Researcher: What surface of MORN repeat-containing protein 2 does this minibinder cover?

Target sequence: MSESGTVKVSYIFPNGDKYEGECCHTSDGVAMRKGFGTQTSSSGTTYTGEWNDDKMNGSGTLSHPSGAVYKGQFRDNMYHGSGTYHFPDGTKYSGTFSNNRLEGEGEFTDPEGLVWTGNFHGKAAPGLKLKLNM

Starting binder: QKIEKIITILADLVIKEAEEADDDDDDELEEILAELIRFLIKIYKEAGGNKELKNVAGKQLSRLLALYVNFAIIYKDSFQ

Computed backbone of the complex, before any changes:
């Protein structure tokens, strides 16, 4: 069981968002999301994964109503660490994220399913090349 | 040579437009980015032994891919 003293809850926020998962309570009795849980917004965005300090932290999956999906690491509600961003058109990017930005080595899968690799630094990927199936 | 310069100029123009379009017409610009990326991928794949064309297409593709992914993530799909 959780070493942090978490309990499982099912909660509906005033704006219609729903959380199902683990929470803990602060010394003042405030409930905080911590552990594993799923939050679904009224707009259809869904996060399933780890929480800490009432924020998305750790491994998780964020699904958008557009069909876009991020699967990977989070820090304080931001994409941070290794992850894969799936676009609605079937293309995807896998690599390292830092505060919602691309950083480091990554791979882009084009519409034909071919993989392009490079080192992504802000606005550029020097040395981008098509990865052959070997 | 002329094609390599045209590719670079076109990429520069699209990147400038993307950096200036921070408010409300992002869907059209995102489509333009996606189409330019697809075009450059095709040029890269079909360049054959033309190393200069391949290098230029790859360089501009690397700039546009990074922008496209960040644009899609930060402006359209960011979690609040």
């Amino acid at each position: 069981m959780s070493e942090s003293g978490t309990v499982k809850v099912s909660y509906i926020f005033p704006n219609g968002d729903k959380y199902e998962g683990e929470c803990c309570h602060t010394s003042d009795g405030v409930a905080m999301r911590k552990g594993f849980g799923t939050q679904t917004s009224s707009s259809g965005t869904t996060y399933t994964g780890e929480w800490n300090d009432d924020k998305m932290n750790g491994s998780g999956t964020l699904s958008h109503p557009s069909g876009a999906v991020y699967k990977g690491q989070f820090r304080d509600n931001m994409y941070h660490g290794s992850g894969t961003y799936h676009f609605p058109d079937g293309t995807k990017y896998s690599g390292t994220f830092s505060n919602n930005r691309l950083e480091g080595e990554g791979e882009f899968t084009d519409p034909e399913g071919l993989v392009w690799t490079g080192n992504f630094h802000g606005k550029a990927a020097p040395g981008l090349k098509l990865k052959l199936n070997m | 040579q002329k094609i390599e310069k045209i590719i670079t100029i076109l990429a520069d123009l699209v990147i400038k437009e993307a950096e200036e379009a921070d408010d409300d017409d992002d869907d059209e610009l995102e489509e333009i980015l996606a189409e330019l990326i697809r075009f450059l991928i095709k040029i890269y794949k079909e360049a054959g032994g033309n190393k200069e064309l391949k290098n230029v297409a790859g360089k501009q593709l690397s700039r546009l891919l990074a922008l496209y992914v960040n644009f899609a993530i930060i402006y359209k799909d960011s979690f609040q």

Modeller: An aromatic stretch of strands, including target Y85, F87, F108 and W116, bordered by loops carrying charges. Binder helices 2 and 3 and the tail lie across it. Every structure and outcome here is computed, not measured.

Researcher: The first trial edits the binder with K45R+Y68W. K45, in helix 2, forms salt bridges with target D110 and E112; Y68, in helix 3, rests on target F87. Keep or drop?

Modeller: Either way; predicted binding barely shifts, so the start remains the current lead. The pose moves and W68 reaches target F108, but R45 loses both bridges, perhaps cancelling any gain.

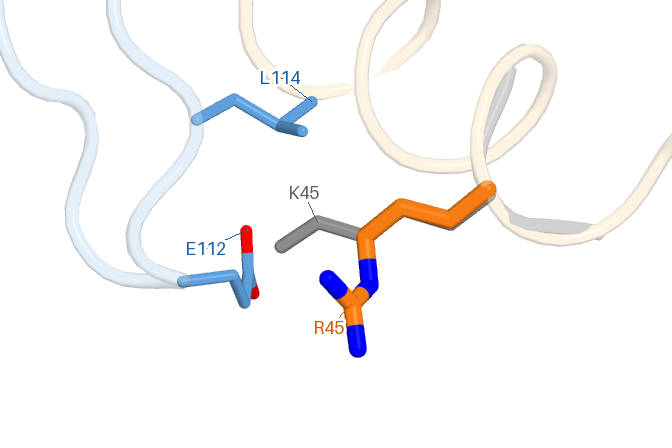
K45R near target E112 and L114, with the old side chain gray, the new orange and target residues blue. Only one of the repeated predictions is pictured each time, with dashes for its possible hydrogen bonds; the description keeps to bonds found in a majority of the models.

Researcher: Next is K45Q+L65R. Besides removing that lysine, it replaces a helix 3 leucine touching target F108 and L128. Does the binder attach better?

Modeller: No, it is predicted to attach less well, with no reliable pose. Glutamine cannot form salt bridges, and arginine probably brings charge into a greasy patch.

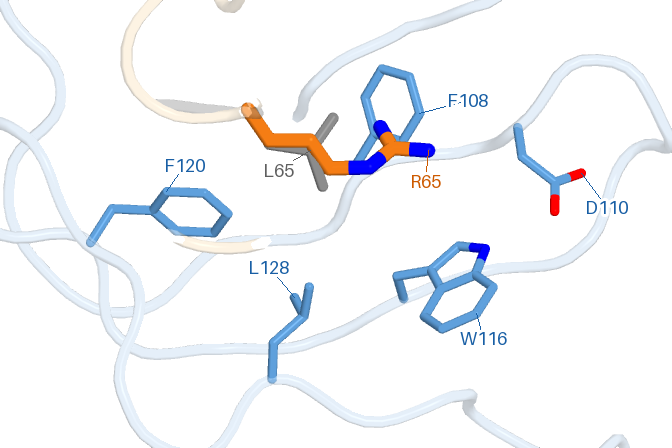
L65R on the earlier pose, near target F108, W116 and L128.

Researcher: If L65I+Y68D changes the residues against target F108 and F87, does binding go down?

Modeller: Yes, predicted binding drops, and the pose is uncertain. Aspartate offers the ring little surface and may repel target D89, though neither edit is tested alone.

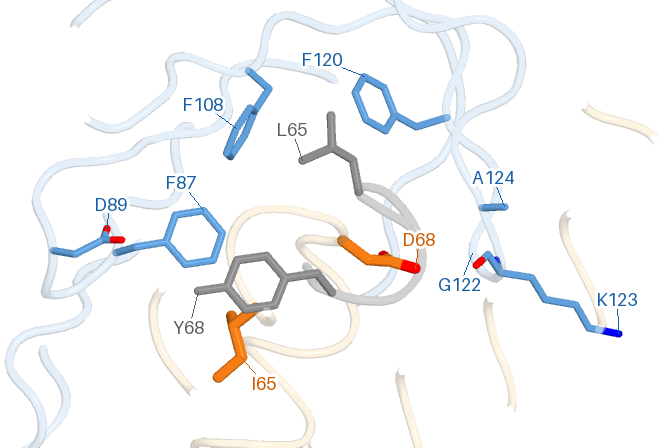
L65I+Y68D near target F87, D89 and F108.

Researcher: E19, in helix 1, has no steady contact; L61, in helix 3, leans on target W116. Would E19K+L61E loosen the hold?

Modeller: Yes, the predicted hold loosens, with no dependable pose. Burying a carboxylate against tryptophan is the likelier cost.

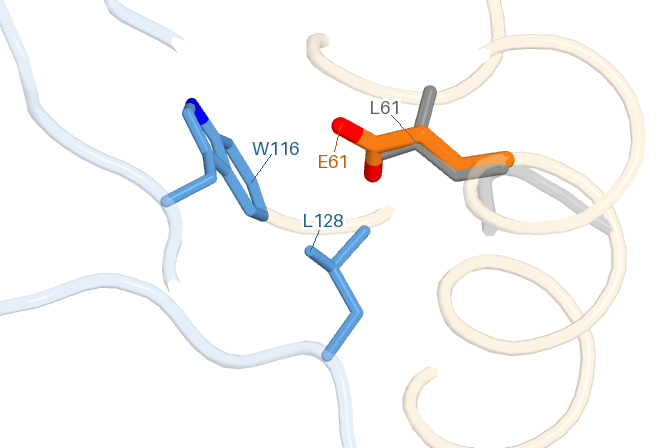
L61E on the earlier pose, beside target W116 and L128.

Researcher: R38, in helix 2, pairs with target D89. In helix 3, S62 touches target L128 and R63 grazes target K123. Estimate the effect of R38I+S62I+R63F.

Modeller: It likely impairs binding, and no convincing pose emerges. Losing the bridge or crowding the serine's space could be responsible.

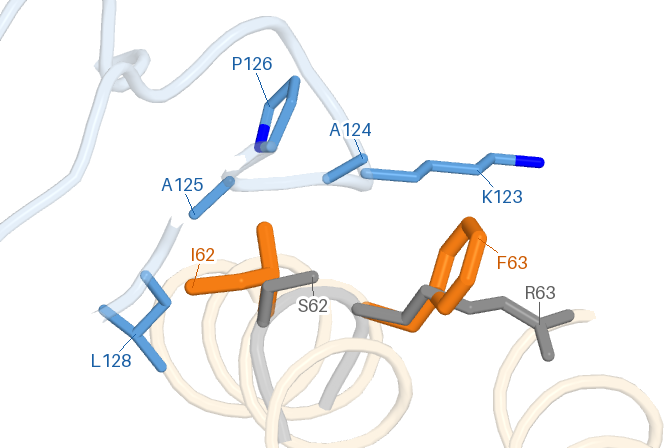
S62I+R63F on the earlier pose, near target K123 and L128.

Researcher: A66, in helix 3, meets target K123 and A124. D77, in the tail, touches target H64 and hydrogen-bonds to target Y85. Which way would A66F+D77H move binding?

Modeller: Neither way appreciably, in the prediction, so the current lead stays. In a shifted pose, F66 reaches target R101, L102 and F120, while H77 loses steady contact. The effects may offset.

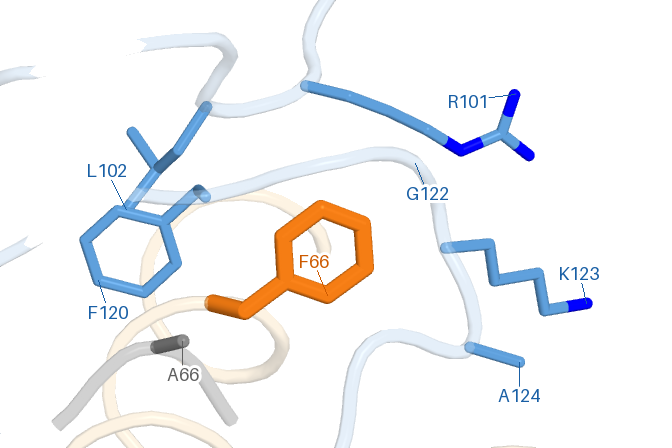
A66F among target R101, L102 and F120.

Researcher: In helix 3, V69 sits against target F87, Y93 and L102, and I73 against target Y79 and Y85. Would you keep V69D+I73V+D77I, which also replaces the tail's aspartate?

Modeller: Drop it; predicted binding suffers and the pose is unresolved. Charge in the valine's hydrophobic pocket is a plausible cause, as is the lost hydrogen bond.

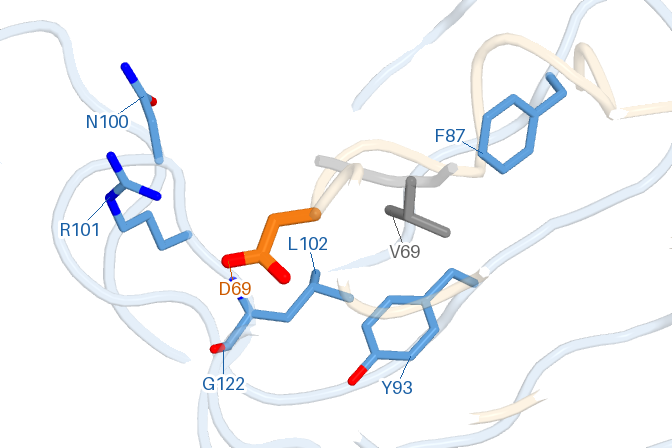
V69D on the earlier pose, near target F87, Y93 and L102.

Researcher: L65F+I73F puts rings where aliphatic side chains meet target F108 and Y79. Does it attach better?

Modeller: No, modelled attachment is weaker, without a trustworthy pose. The rings may be too bulky for these spaces.

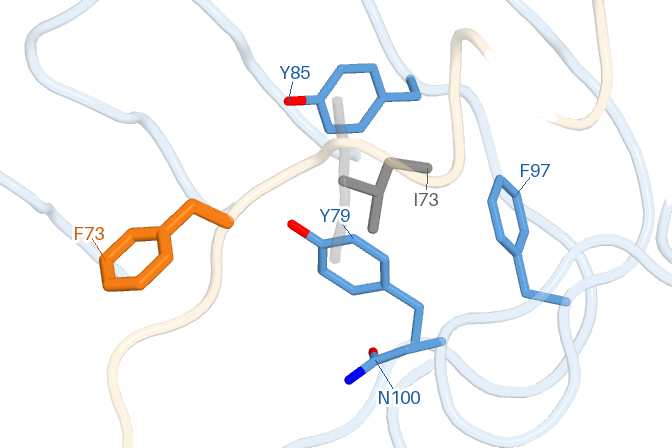
I73F on the earlier pose, near target Y79, Y85 and F97.

Researcher: E31, in helix 2, has no steady contact, and N70, in helix 3, only brushes the target loop around R101. Does E31Q+N70E lower binding?

Modeller: No, predicted binding rises greatly, making this the current lead. E70 forms a salt bridge with target R101, and the pose shifts, giving binder G58 a backbone hydrogen bond to target L128. Q31 stays out of steady contact, so the new charge pair is the likelier cause.

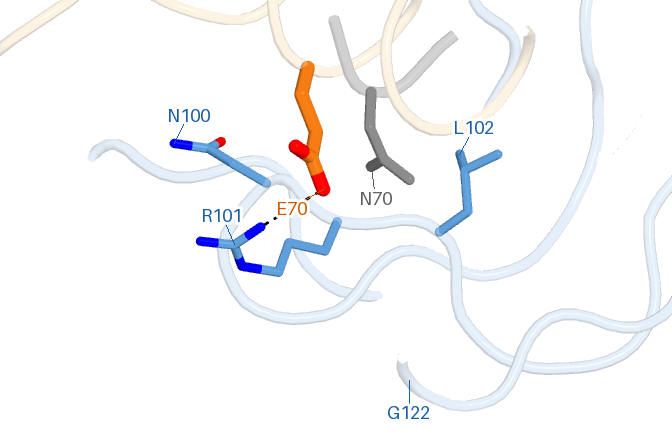
N70E beside target N100, R101 and L102.

Researcher: Y68 still rests on target F87, while E30 in helix 2 and Y75 in helix 3 lack steady contacts. Would E30D+Y68R+Y75H loosen the hold?

Modeller: No, the predicted hold tightens, and all three edits join the current lead. R68 keeps the ring contact and adds a salt bridge to target D89. Its long stem and positive tip seem to suit both neighbours, though it isn't tested alone.

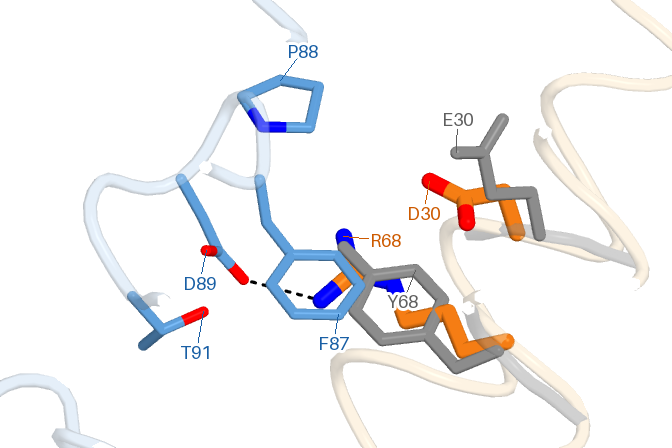
Y68R+E30D, with target F87 and D89.

Researcher: V69 now touches target F87 and L102. The tail's F79 spreads over target Q39, Y47, M56 and their neighbours. What is your estimate for V69A+F79I?

Modeller: It likely impairs binding. A69 keeps both partners with less bulk, while I79 leaves target Q39 and Y47 for the area around Y79. The broad ring probably fills its site better.

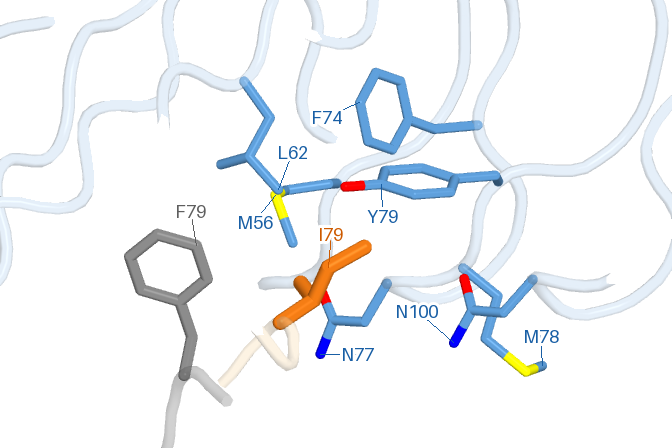
F79I near target M56, L62 and Y79, with the old binder laid onto the new pose.

Researcher: Y44, in helix 2, lies against target W116, K129 and L130, hydrogen-bonding to L130's backbone. E70 pairs with target R101. Where does Y44T+E70D move binding?

Modeller: Sharply downward, in the prediction. D70 retains the bridge, but T44 keeps only target W116, which suggests the tyrosine's reach matters.

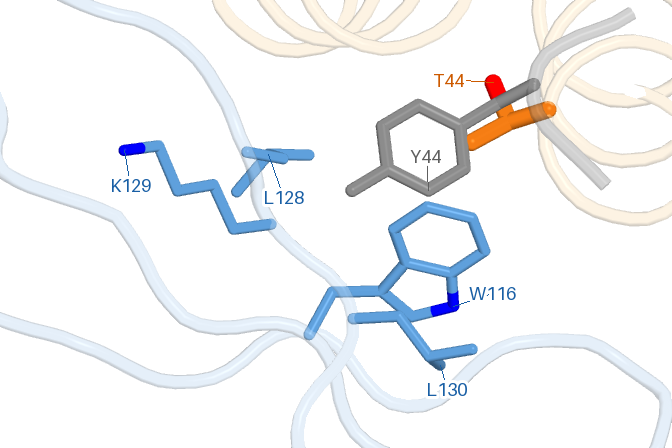
Y44T near target W116, K129 and L130.

Researcher: I41, in helix 2, touches target F108 and W116; L65 touches target F87, Y93, L102 and F108; K76, in helix 3, touches target H64. Keep or drop I41L+L65M+K76L?

Modeller: Drop it; computed binding weakens. L41 trades target W116 for D110, M65 retains only target F108, and L76 loses steady contact. Thinner hydrophobic packing may explain it.

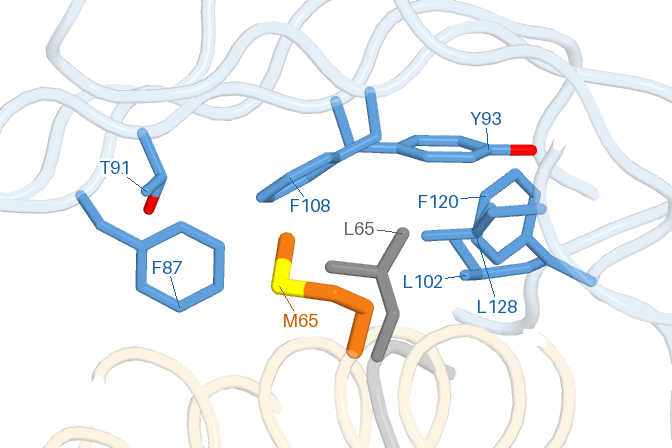
L65M among target F87, Y93, L102 and F108.

Researcher: R68 bridges to target D89, A72 in helix 3 grazes target Y85, and K76 meets target H64. Does R68W+A72R+K76R attach better?

Modeller: No, predicted attachment is about as before, so the current lead stands. W68 loses the bridge and R76 has no steady partner, but R72 hydrogen-bonds to target S66 and Y85, perhaps compensating.

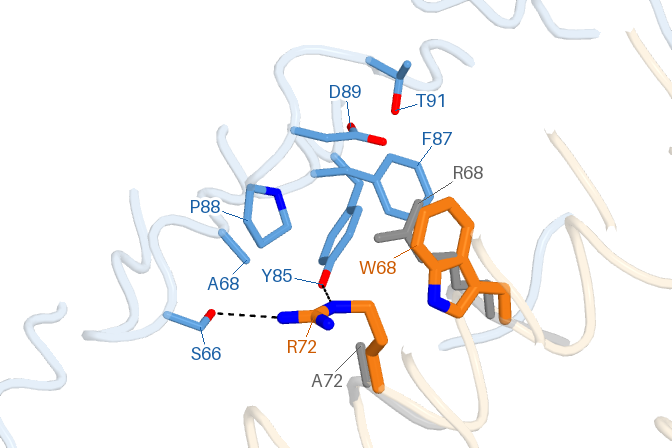
A72R+R68W near target S66, Y85, F87 and D89.

Researcher: L65 sits in the aromatic cluster, A66 touches target F120, and R68 pairs with target D89. Does binding fall with L65W+A66I+R68M?

Modeller: Yes, predicted binding falls steeply. W65 leaves target F87, Y93 and L102 for W116 and L128, I66 extends toward target A124, and M68 cannot form the bridge. Added bulk may unseat the helix.

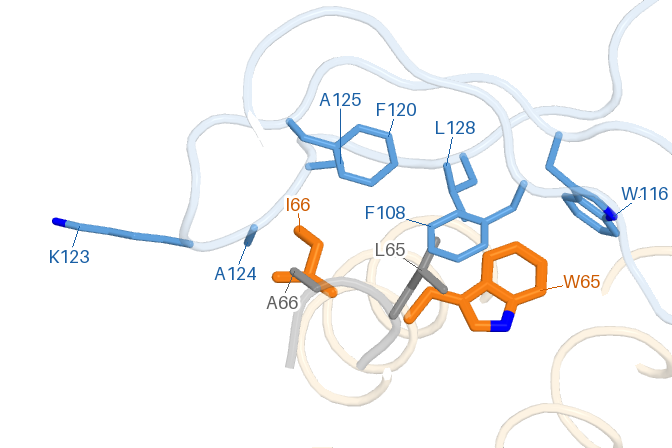
L65W+A66I near target F108, W116, F120 and L128.

Researcher: Would Y44F+E70Q, changing the partners of target L130 and R101, loosen the hold?

Modeller: Yes, the modelled hold loosens greatly. F44 has no hydroxyl for the backbone bond and keeps only target W116. Q70 hydrogen-bonds to target N100's backbone but loses the salt bridge. Both losses may contribute.

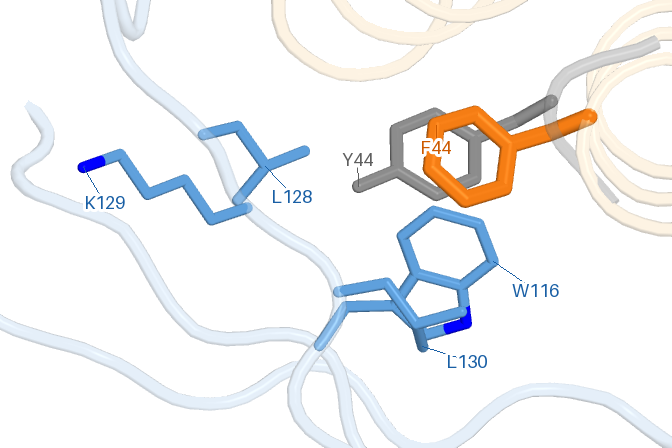
Y44F near target W116, K129 and L130.

Researcher: A34, in helix 2, grazes target D89, and Y44 reaches target L130. Estimate the effect of A34V+Y44T.

Modeller: It likely impairs binding severely. V34 stays marginal, while T44 again loses target K129 and L130. With E70 intact this time, suspicion falls more firmly on removing the tyrosine.

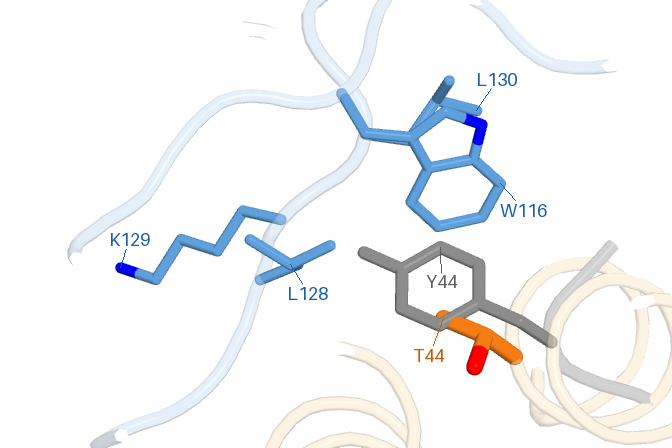
Y44T with target W116, L128 and L130.

Researcher: Y44F+K76Y changes the residues contacting target L130 and H64. In what direction does binding move?

Modeller: Downward, as predicted for every variant replacing Y44. F44 again lacks the backbone bond, and Y76 moves to target N77. The decline is smaller than with Y44F+E70Q, consistent with E70's charge helping.

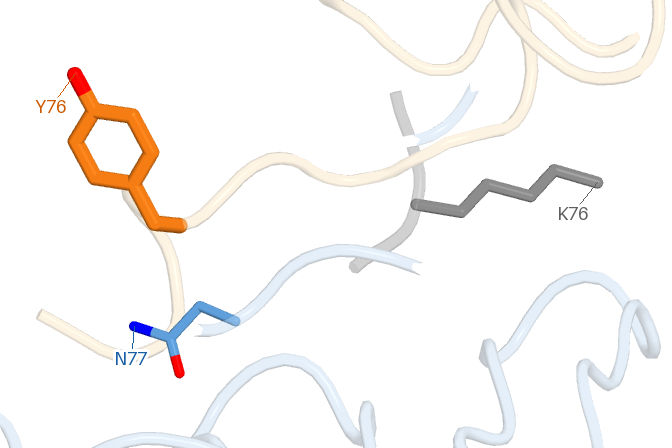
K76Y beside target N77, with the old binder laid onto the new pose.

Researcher: L65 contacts target F87, Y93, L102 and F108, while A72 barely reaches target Y85. Would you keep L65I+A72N?

Modeller: Keep it; predicted binding improves, giving a new current lead. I65 settles against target F108 and F120, and N72 against target Y85. The fit may be snugger, but the contacts don't fully explain the gain, since Y44's backbone bond disappears. The earlier loss with L65I+Y68D may therefore owe more to the aspartate.

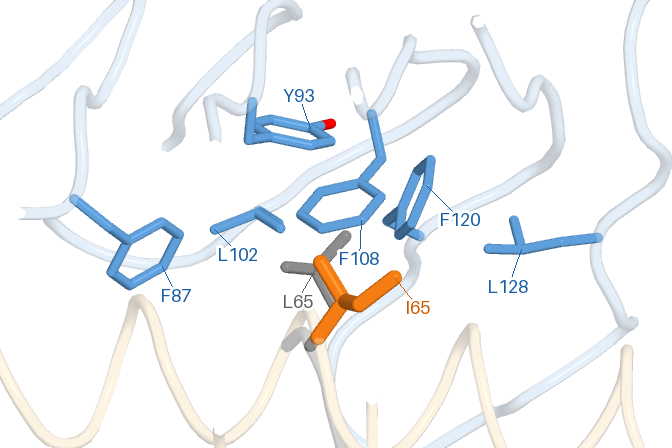
L65I among target F87, L102, F108 and F120.

Researcher: Which design is best overall?

Modeller: That one, with a confidently modelled interface and far better predicted binding than the start. It carries E30D+E31Q+L65I+Y68R+N70E+A72N+Y75H.

Final binder: QKIEKIITILADLVIKEAEEADDDDDDELDQILAELIRFLIKIYKEAGGNKELKNVAGKQLSRLIALRVEFNIIHKDSFQ

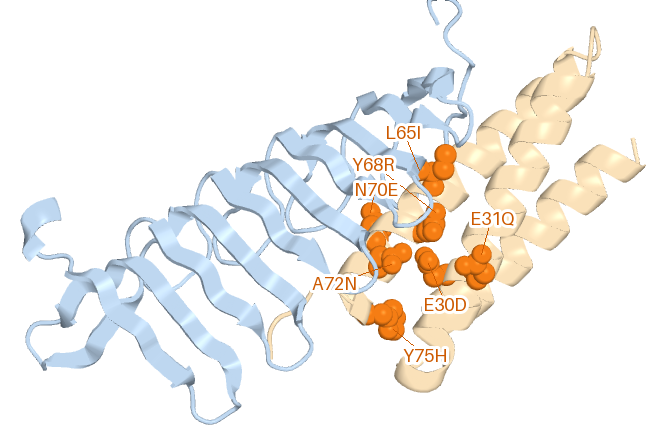
The final complex, with the target pale blue, the binder pale orange and changed side chains as orange spheres.

Researcher: What does this target want from a binder?

Modeller: The predictions favor moderately sized hydrophobic side chains at binder positions 41, 61, 65, 69 and 73, covering the aromatic strands and adjoining loops. They favor tyrosine at binder 44, beside target W116, and phenylalanine at binder 79, against target Y47 and M56. Around that core, they favor complementary charges: binder K45 with target D110 and E112, binder R68 with target D89, and binder E70 near target R101. Binder N72 and D77 supply polar side chains beside target Y85.

They argue against charge at binder 61, 65 or 69, large rings at 65, an acid at 68, and replacing Y44. Because edits always come in combination, each single-position preference remains an inference.